# Side-chain swaps in a minibinder against a Methanomicrobia DUF4143 domain-containing protein

Target sequence: MDEFNKKKILTSLYNDIIARDISSRFGVSYEIAGKICQLMITNCAGEYSFNSIAKAAHIAVETAQKYIDYLNESLLIMDLSLYSHKLKTQFKQNKKTYTVDTGLRNSVSFRFAPDMGKLAENMVFLELKRSGDDVYYWKSKGGFEVDFVIKRGHQIHTLLQVSWDVRNEKTRLREERSLCHACKEFGITSAMILSEINEEIVRRDGITVTYYPLWKWLLRI

Starting 65-residue binder: MSDEEAARVLRELLPEFADGFASWARANGVDPDDPEVRRRYRREYVDDPRGFAAALIRALRERVR

Here is the predicted structure of the unmutated complex.
């Protein structure tokens, strides 16, 4: 199937989902729902807030929240919340979005072919949601980030970073530093980096960082 | 199968699942414009939205065997 026909089919399916599963189901504007969904999908794995979407779409913040809630209920998008001990107002709280079908993302966003790192990150998110864990992302004031913080009960169970290509030493050091800062903040001593093939253990500042192949992680080996 | 071969299998599968519905229709040999095919896909998409992860993992497990 050529790229033009694939895009046409995916765009048609996207429009059907917006019309039937959102607009008709919740009795809301097809045009606004489509616009918000396109904004969310285009910014997949990036941060957003209700305020930022409302500004970009030129709508009230409460309207943006309502439509985004409907999009999450349809499971066309799935939000990932920032881990925080203190809640900001719901309209200013940063979030990330992932898609259930990355092909729909490619068809309706004006992005080109997806990079492998973003595909891997999205797949890890879907698997974490399938397992039923409470999942967040983390960001420090200093700009350190962790892709996934997995919480079980009141405890932080796992810190998980997706770094598909770990051959770049500068990238490795940045990811390891981010995990170390998060570990210190949460009072835990281990974290994991999922990569294409790398399997090794690195110790840094009393923290154990385990590189583990994504294929093994998906198969629970 | 070696670890390198298994990692390569996943590298091949990720882009296939990134095409979503189009790849699923091709893999199943079905007409993507067929309304019943679209209803089946949407049912799997809505009833188990993490079904792509499960489908990818199943394909990976089968090929790594």
């Amino acid at each position: 199937m050529d790229e033009f026909n694939k895009k046409k089919i995916l765009t048609s399916l996207y429009n059907d989902i917006i019309a039937r599963d959102i607009s008709s189901r919740f009795g809301v504007s097809y045009e606004i729902a489509g616009k918000i969904c396109q904004l969310m999908i285009t910014n997949c794995a990036g941060e957003y807030s209700f305020n930022s979407i409302a500004k970009a779409a030129h709508i009230a913040v409460e309207t943006a929240q309502k439509y985004i809630d409907y999009l999450n209920e349809s499971l066309l998008i799935m939000d990932l919340s920032l881990y925080s001990h203190k809640l900001k107002t719901q309209f200013k709280q940063n979030k990330k979005t992932y898609t259930v079908d990355t092909g729909l993302r490619n068809s309706v966003s004006f992005r080109f072919a997806p990079d492998m790192g973003k595909l891997a990150e999205n797949m890890v998110f879907l698997e974490l949601k399938r397992s039923g864990d409470d999942v967040y992302y983390w960001k420090s004031k200093g700009g350190f980030e962790v892709d996934f913080v997995i919480k079980r009960g009141h405890q932080i169970h796992t810190l998980l970073q997706v770094s598909w290509d770990v051959r770049n030493e500068k990238t490795r050091l940045r990811e390891e530093r981010s995990l170390c800062h998060a570990c210190k903040e949460f009072g835990i001593t281990s974290a994991m980096i999922l990569s294409e093939i790398n399997e090794e253990i690195v110790r840094r500042d009393g923290i154990t960082v385990t590189y583990y192949p994504l294929w093994k992680w998906l198969l629970r080996i | 199968m070696s670890d390198e071969e298994a990692a390569r299998v996943l590298r091949e599968l990720l882009p296939e699942f990134a095409d979503g519905f189009a790849s699923w229709a091709r893999a199943n040999g079905v007409d993507p414009d067929d309304p019943e095919v679209r209803r089946r896909y949407r049912r799997e998409y809505v009833d188990d939205p993490r079904g792509f992860a499960a489908a990818l993992i199943r394909a990976l497990r089968e090929r790594v065997r």

The site is largely helical. Binder helices 1 and 4 meet a hydrophobic surface including target M116, M123, W164, W215 and L218. Helices 2 and 3 face target K6, I9 and L13 and the loop around D101.

All structures and outcomes here are computed, not measured. Each variant is built on the best design so far, and its swaps carry forward only if it comes out ahead.

## A7R/F52N

Problem: Is A7R/F52N likely to harm binding?

Solution: Yes, likely very harmful. In helix 1, R7 keeps alanine's packing on target E196 and I197. In helix 4, N52 trades aromatic packing on target V100 and D101 for a hydrogen bond to the V100 backbone. Either swap could be responsible.

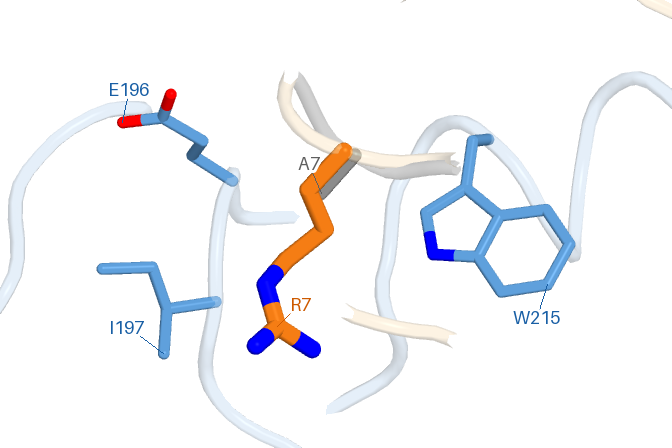
A7R beside target E196, I197 and W215, with the old side chain gray, the new one orange and target residues blue. In every panel, a dashed line is a polar contact in that particular model; the text goes by what most predictions agree on, which may be fewer bonds.

## L10Y/R11K/F52E

Problem: What is the predicted binding outcome of L10Y/R11K/F52E?

Solution: A large reduction, with no reliable pose. Binder L10 originally nestles against target W164, L214, W215 and L218, where tyrosine may be too bulky. The other swaps alter R11's salt bridge to target E196 and put a charge at position 52.

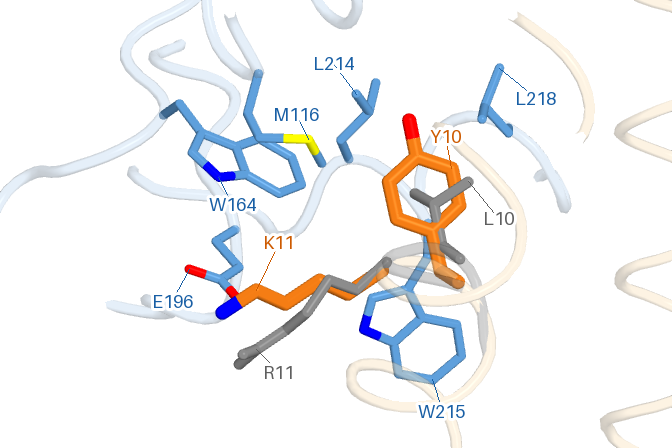
L10Y and R11K with target M116, W164, E196 and W215.

## A6L/F17L/Y45R

Problem: How does A6L/F17L/Y45R stack up against the best design so far on predicted binding?

Solution: Far behind, and its placement is uncertain. Binder A6 lies against target W215, which leucine might crowd. Binder F17 and Y45 only graze the target, so their contacts explain little.

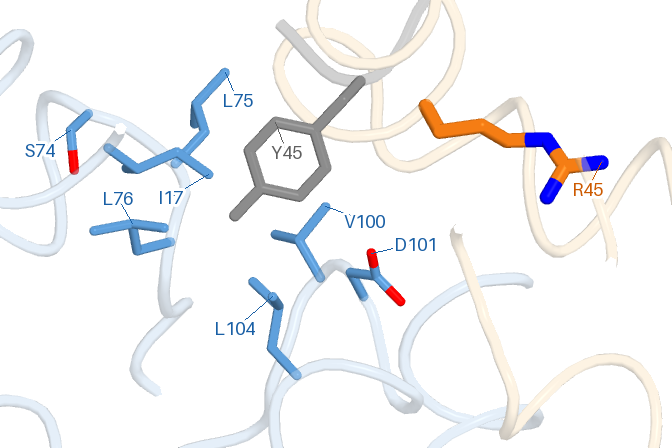
Y45R near target L75, V100 and D101.

## P15T/A18L

Problem: Is P15T/A18L likely to weaken binding?

Solution: No, likely neutral. In helix 1, T15 loses most of proline's contact with target M116. L18 keeps the packing on target L119 and the backbone bond to G103, and adds contact with N106. Gains and losses may cancel.

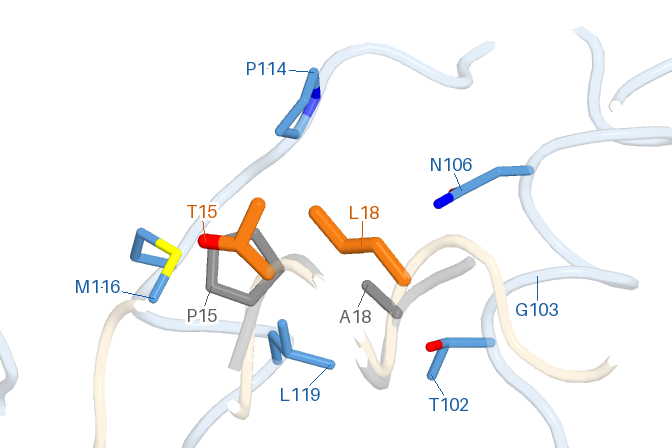
A18L and P15T with target G103, N106, M116 and L119.

## P32F/A54Q

Problem: What binding outcome is expected for P32F/A54Q?

Solution: No meaningful shift. Loop residue F32 adds target M1 to proline's contact with I9, and Q54 rests on target R130, which alanine only brushes. These extra contacts appear to add little.

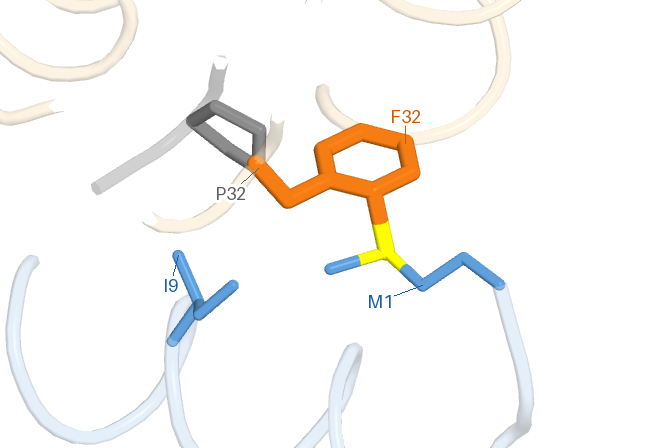
P32F beside target M1 and I9.

## L14S/R38K

Problem: Where does L14S/R38K stand against the best design so far on predicted binding?

Solution: Far behind, with no dependable pose. Binder L14 sits among target M116, A120, M123 and W164, a greasy patch that small, polar serine probably cannot fill. R38K also changes a helix 3 residue bonded to target S12 and D16.

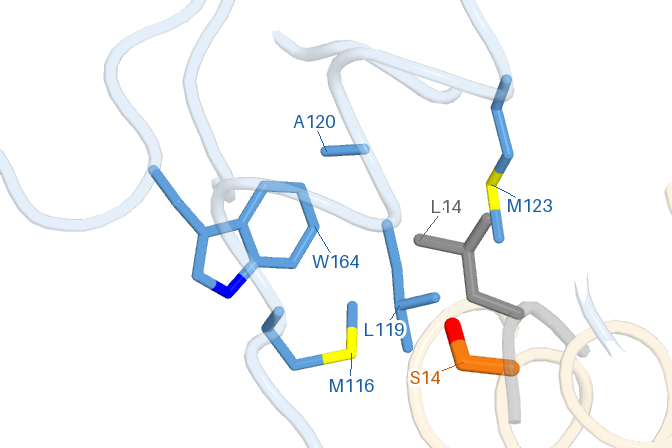
L14S with target M116, A120, M123 and W164.

## A7R/R38H/L60F

Problem: Is A7R/R38H/L60F likely to be harmful to binding?

Solution: Yes, likely severely. R7 gains a salt bridge to target E196, but H38 exchanges arginine's bridge to target D16 for a hydrogen bond. In helix 4, F60 loses leucine's contact with target L218, as does binder L10, suggesting disturbed hydrophobic packing.

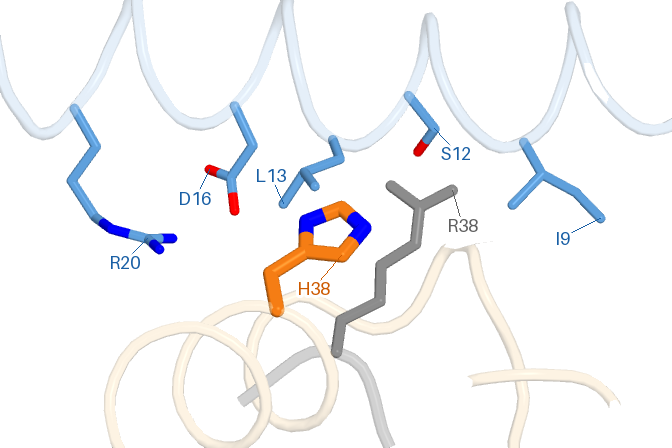
R38H with target S12, L13 and D16.

## A7N/I57Y/R61I

Problem: What is the modelled binding outcome of A7N/I57Y/R61I?

Solution: A large reduction, without a trustworthy pose. The original binder residues all touch the target: A7 at E196 and I197, I57 at L218, and R61 at L219. Larger side chains at 7 or 57 may not fit.

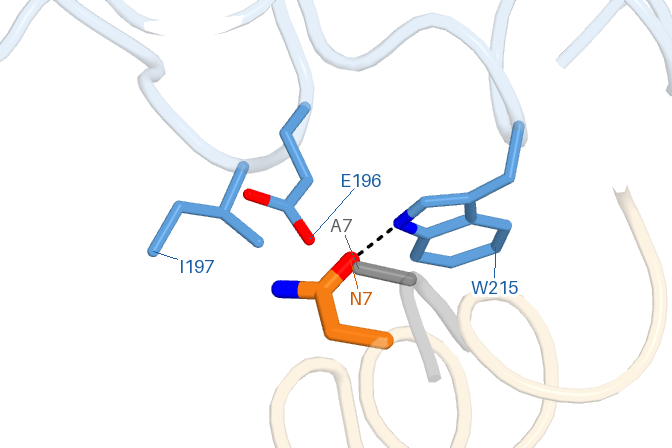
A7N near target E196, I197 and W215.

## L10Y/P32W

Problem: How does L10Y/P32W compare with the best design so far on predicted binding?

Solution: Far behind, again with no settled pose. Since position 32 accepts phenylalanine beside target I9, suspicion falls on tyrosine crowding the pocket by target W164 and W215, although neither swap is tested alone.

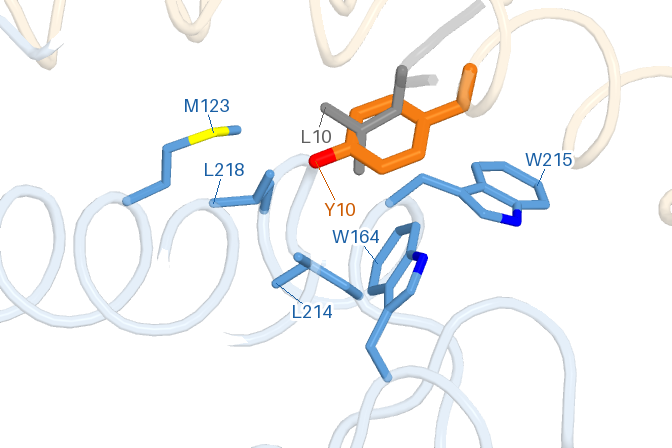
L10Y with target W164, L214, W215 and L218.

## D3M/R61A

Problem: Is D3M/R61A likely to hurt binding?

Solution: Yes, likely harmful. Binder M3 removes a like-charge pairing with target E199 and packs on P213, but forfeits the salt bridge to K216. Binder A61 hardly reaches target L219, which arginine packs against. The losses seem to outweigh the gains.

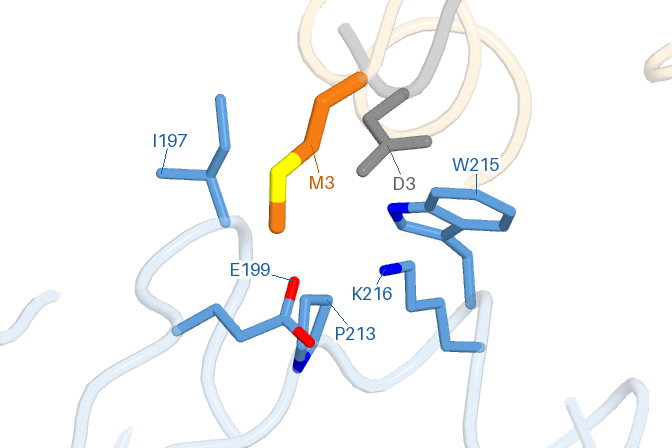
D3M with target E199, P213, W215 and K216.

## A18I/L56F/I57V

Problem: What binding outcome is predicted for A18I/L56F/I57V?

Solution: No meaningful shift. Binder I18 gives up alanine's contacts with target T102, G103 and L119 and touches P114 instead. F56 and V57 keep their target partners, M123 and L218, suggesting some latitude in hydrophobic size.

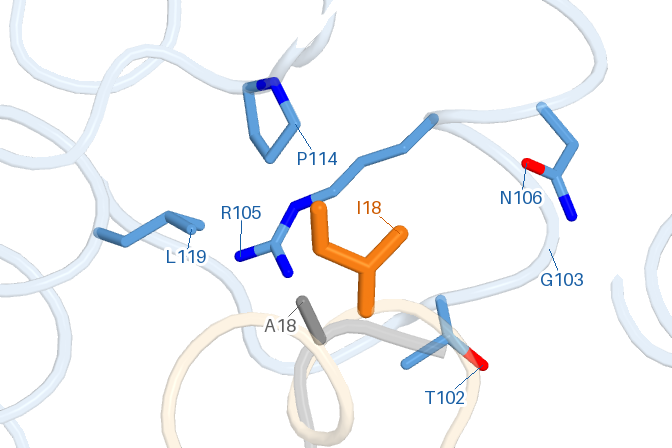
A18I near target T102, G103, P114 and L119.

## F52L/L60E

Problem: How does F52L/L60E stack up against the best design so far on expected binding?

Solution: Far behind, with no credible pose. L60E introduces a charge where leucine meets target W215, L218 and L219, probably a costly mismatch. F52L also removes the ring lying on target V100 and D101.

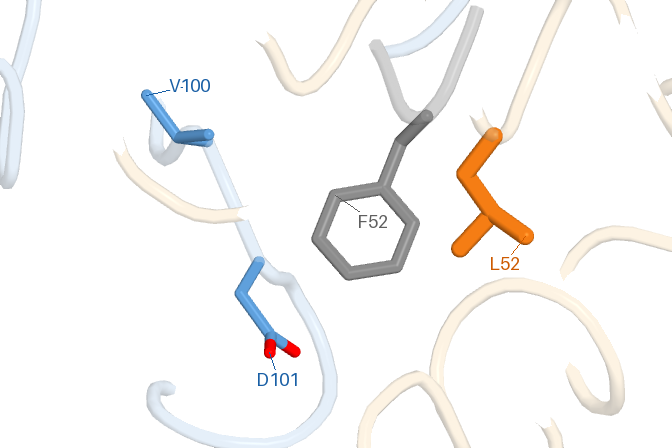
F52L, laid onto the earlier design's pose, with target V100 and D101.

## R11A/A22F

Problem: Is R11A/A22F likely to harm binding?

Solution: No, likely beneficial, and both swaps carry forward. Binder A11 loses the salt bridge to target E196 but still touches W164. In helix 2, alanine reaches only target K6, whereas F22 also covers target I9 and L10. That added hydrophobic contact plausibly outweighs the lost bridge.

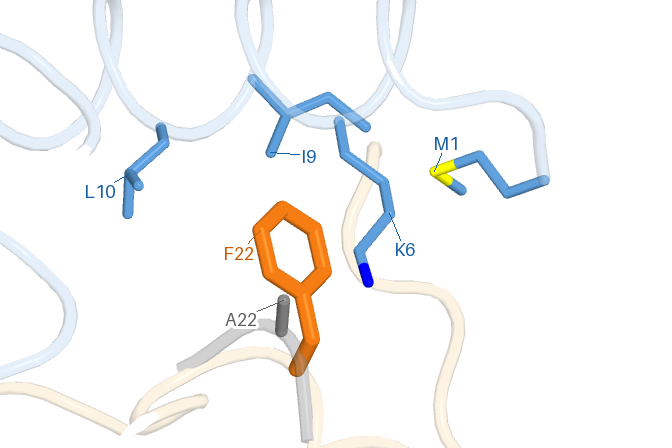
A22F with target M1, K6, I9 and L10.

## R42K/R50A/A53V

Problem: What is the predicted binding outcome of R42K/R50A/A53V?

Solution: An improvement, so all three are kept. In helix 3, K42 retains the salt bridge to target D21 and adds packing on L76 and a hydrogen bond to the S74 backbone. A50 still touches target R130 without bringing a second positive charge. V53 extends alanine's contact with target L126 to M123, E127 and R130. Any of these may help.

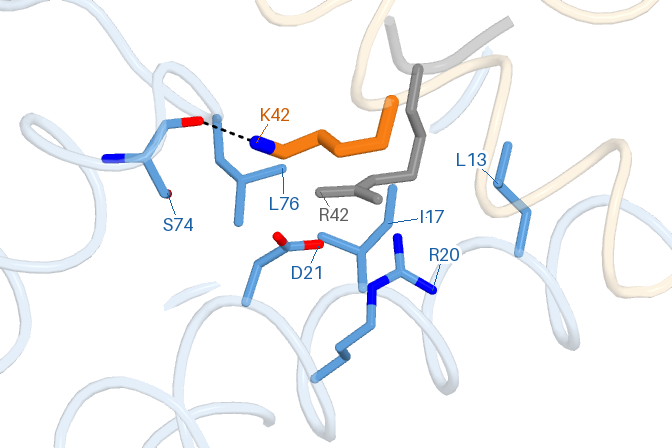
R42K with target I17, D21, S74 and L76.

## F22Y/Y41F/L60W

Problem: How does F22Y/Y41F/L60W fare against the best design so far on predicted binding?

Solution: Far behind. Y22 gains a hydrogen bond to the target K6 backbone but leaves M1. In helix 3, F41 lacks the hydroxyl that bonds to target D101. W60, like F60 earlier, loses target L218, hinting that rings fit poorly here.

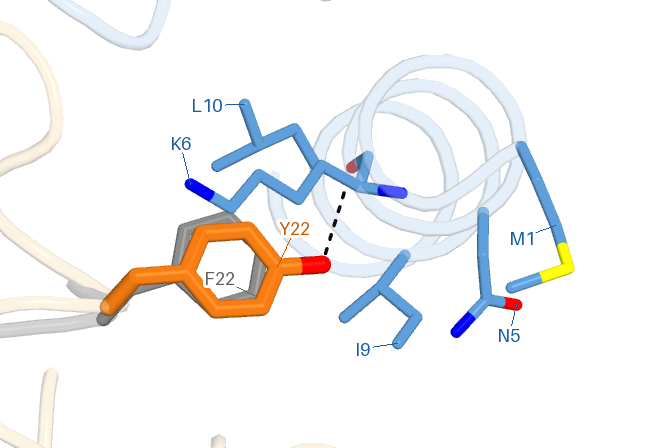
F22Y with target M1, K6, I9 and L10.

## F21V/F52E

Problem: Is F21V/F52E likely to weaken binding?

Solution: No, likely beneficial, and both swaps are kept. Binder V21 gives up nearly all of phenylalanine's packing on target I9, L10 and L13. E52 leaves target V100 and L126 but hydrogen-bonds to the side chain and backbone of T102, perhaps offsetting its closeness to negative D101. This suggests that F52E is not in itself what sinks L10Y/R11K/F52E, though the surrounding design differs.

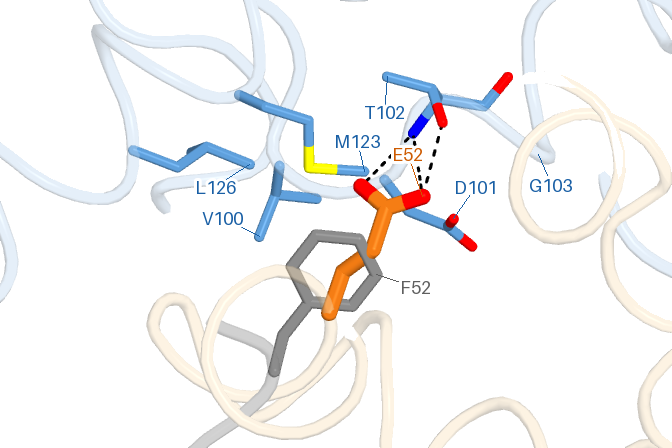
F52E with target V100, D101, T102 and M123.

## A18V/D48G

Problem: What binding outcome is expected for A18V/D48G?

Solution: A large reduction. V18 keeps alanine's packing on target L119 and adds a backbone bond to N106. Loop residue D48 only skims target V100, and glycine makes no lasting contact. These changes explain little; since earlier variants tolerate larger residues at 18, glycine may be loosening the loop.

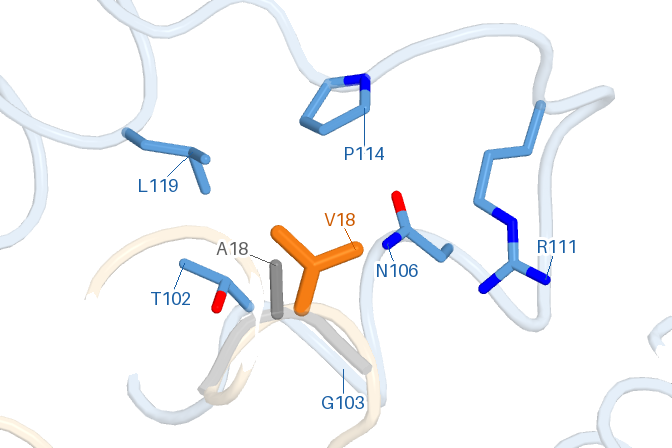
A18V with target G103, N106 and L119.

## What this target wants from a binder

The best design combines R11A/A22F, R42K/R50A/A53V and F21V/F52E, and is predicted to bind far better than the starting one.

Final sequence: MSDEEAARVLAELLPEFADGVFSWARANGVDPDDPEVRRRYKREYVDDPAGEVAALIRALRERVR

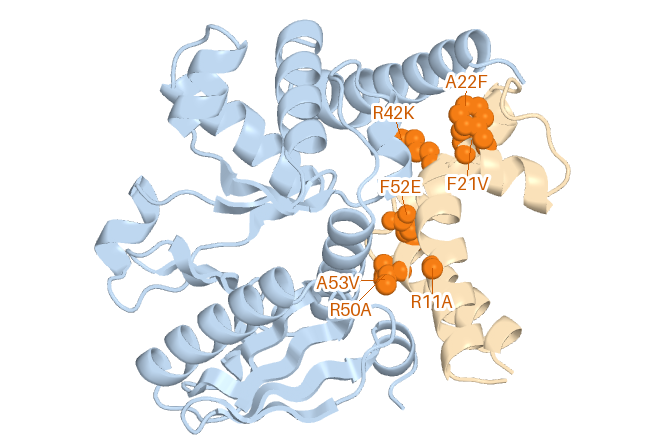
The whole final complex, target pale blue and binder pale orange, with side chains that differ from the start as orange spheres.

The predictions favor leucines at binder positions 10, 14 and 60, covering the hydrophobic surface from target M116 and M123 to W164, W215 and L218. They also favor phenylalanine at 22 against target I9 and L10, and valine at 53 against target L126.

The favored polar contacts pair binder D3 with target K216, Y41 with target D101, K42 with target D21, and E52 with target T102. Binder positions 18, 32 and 56 appear more forgiving.

The predictions argue against enlarging binder A6 or A7, rings at 10 or 60, serine at 14, charge at 60 and glycine at 48. Because every variant combines swaps, these preferences for individual positions remain inferences.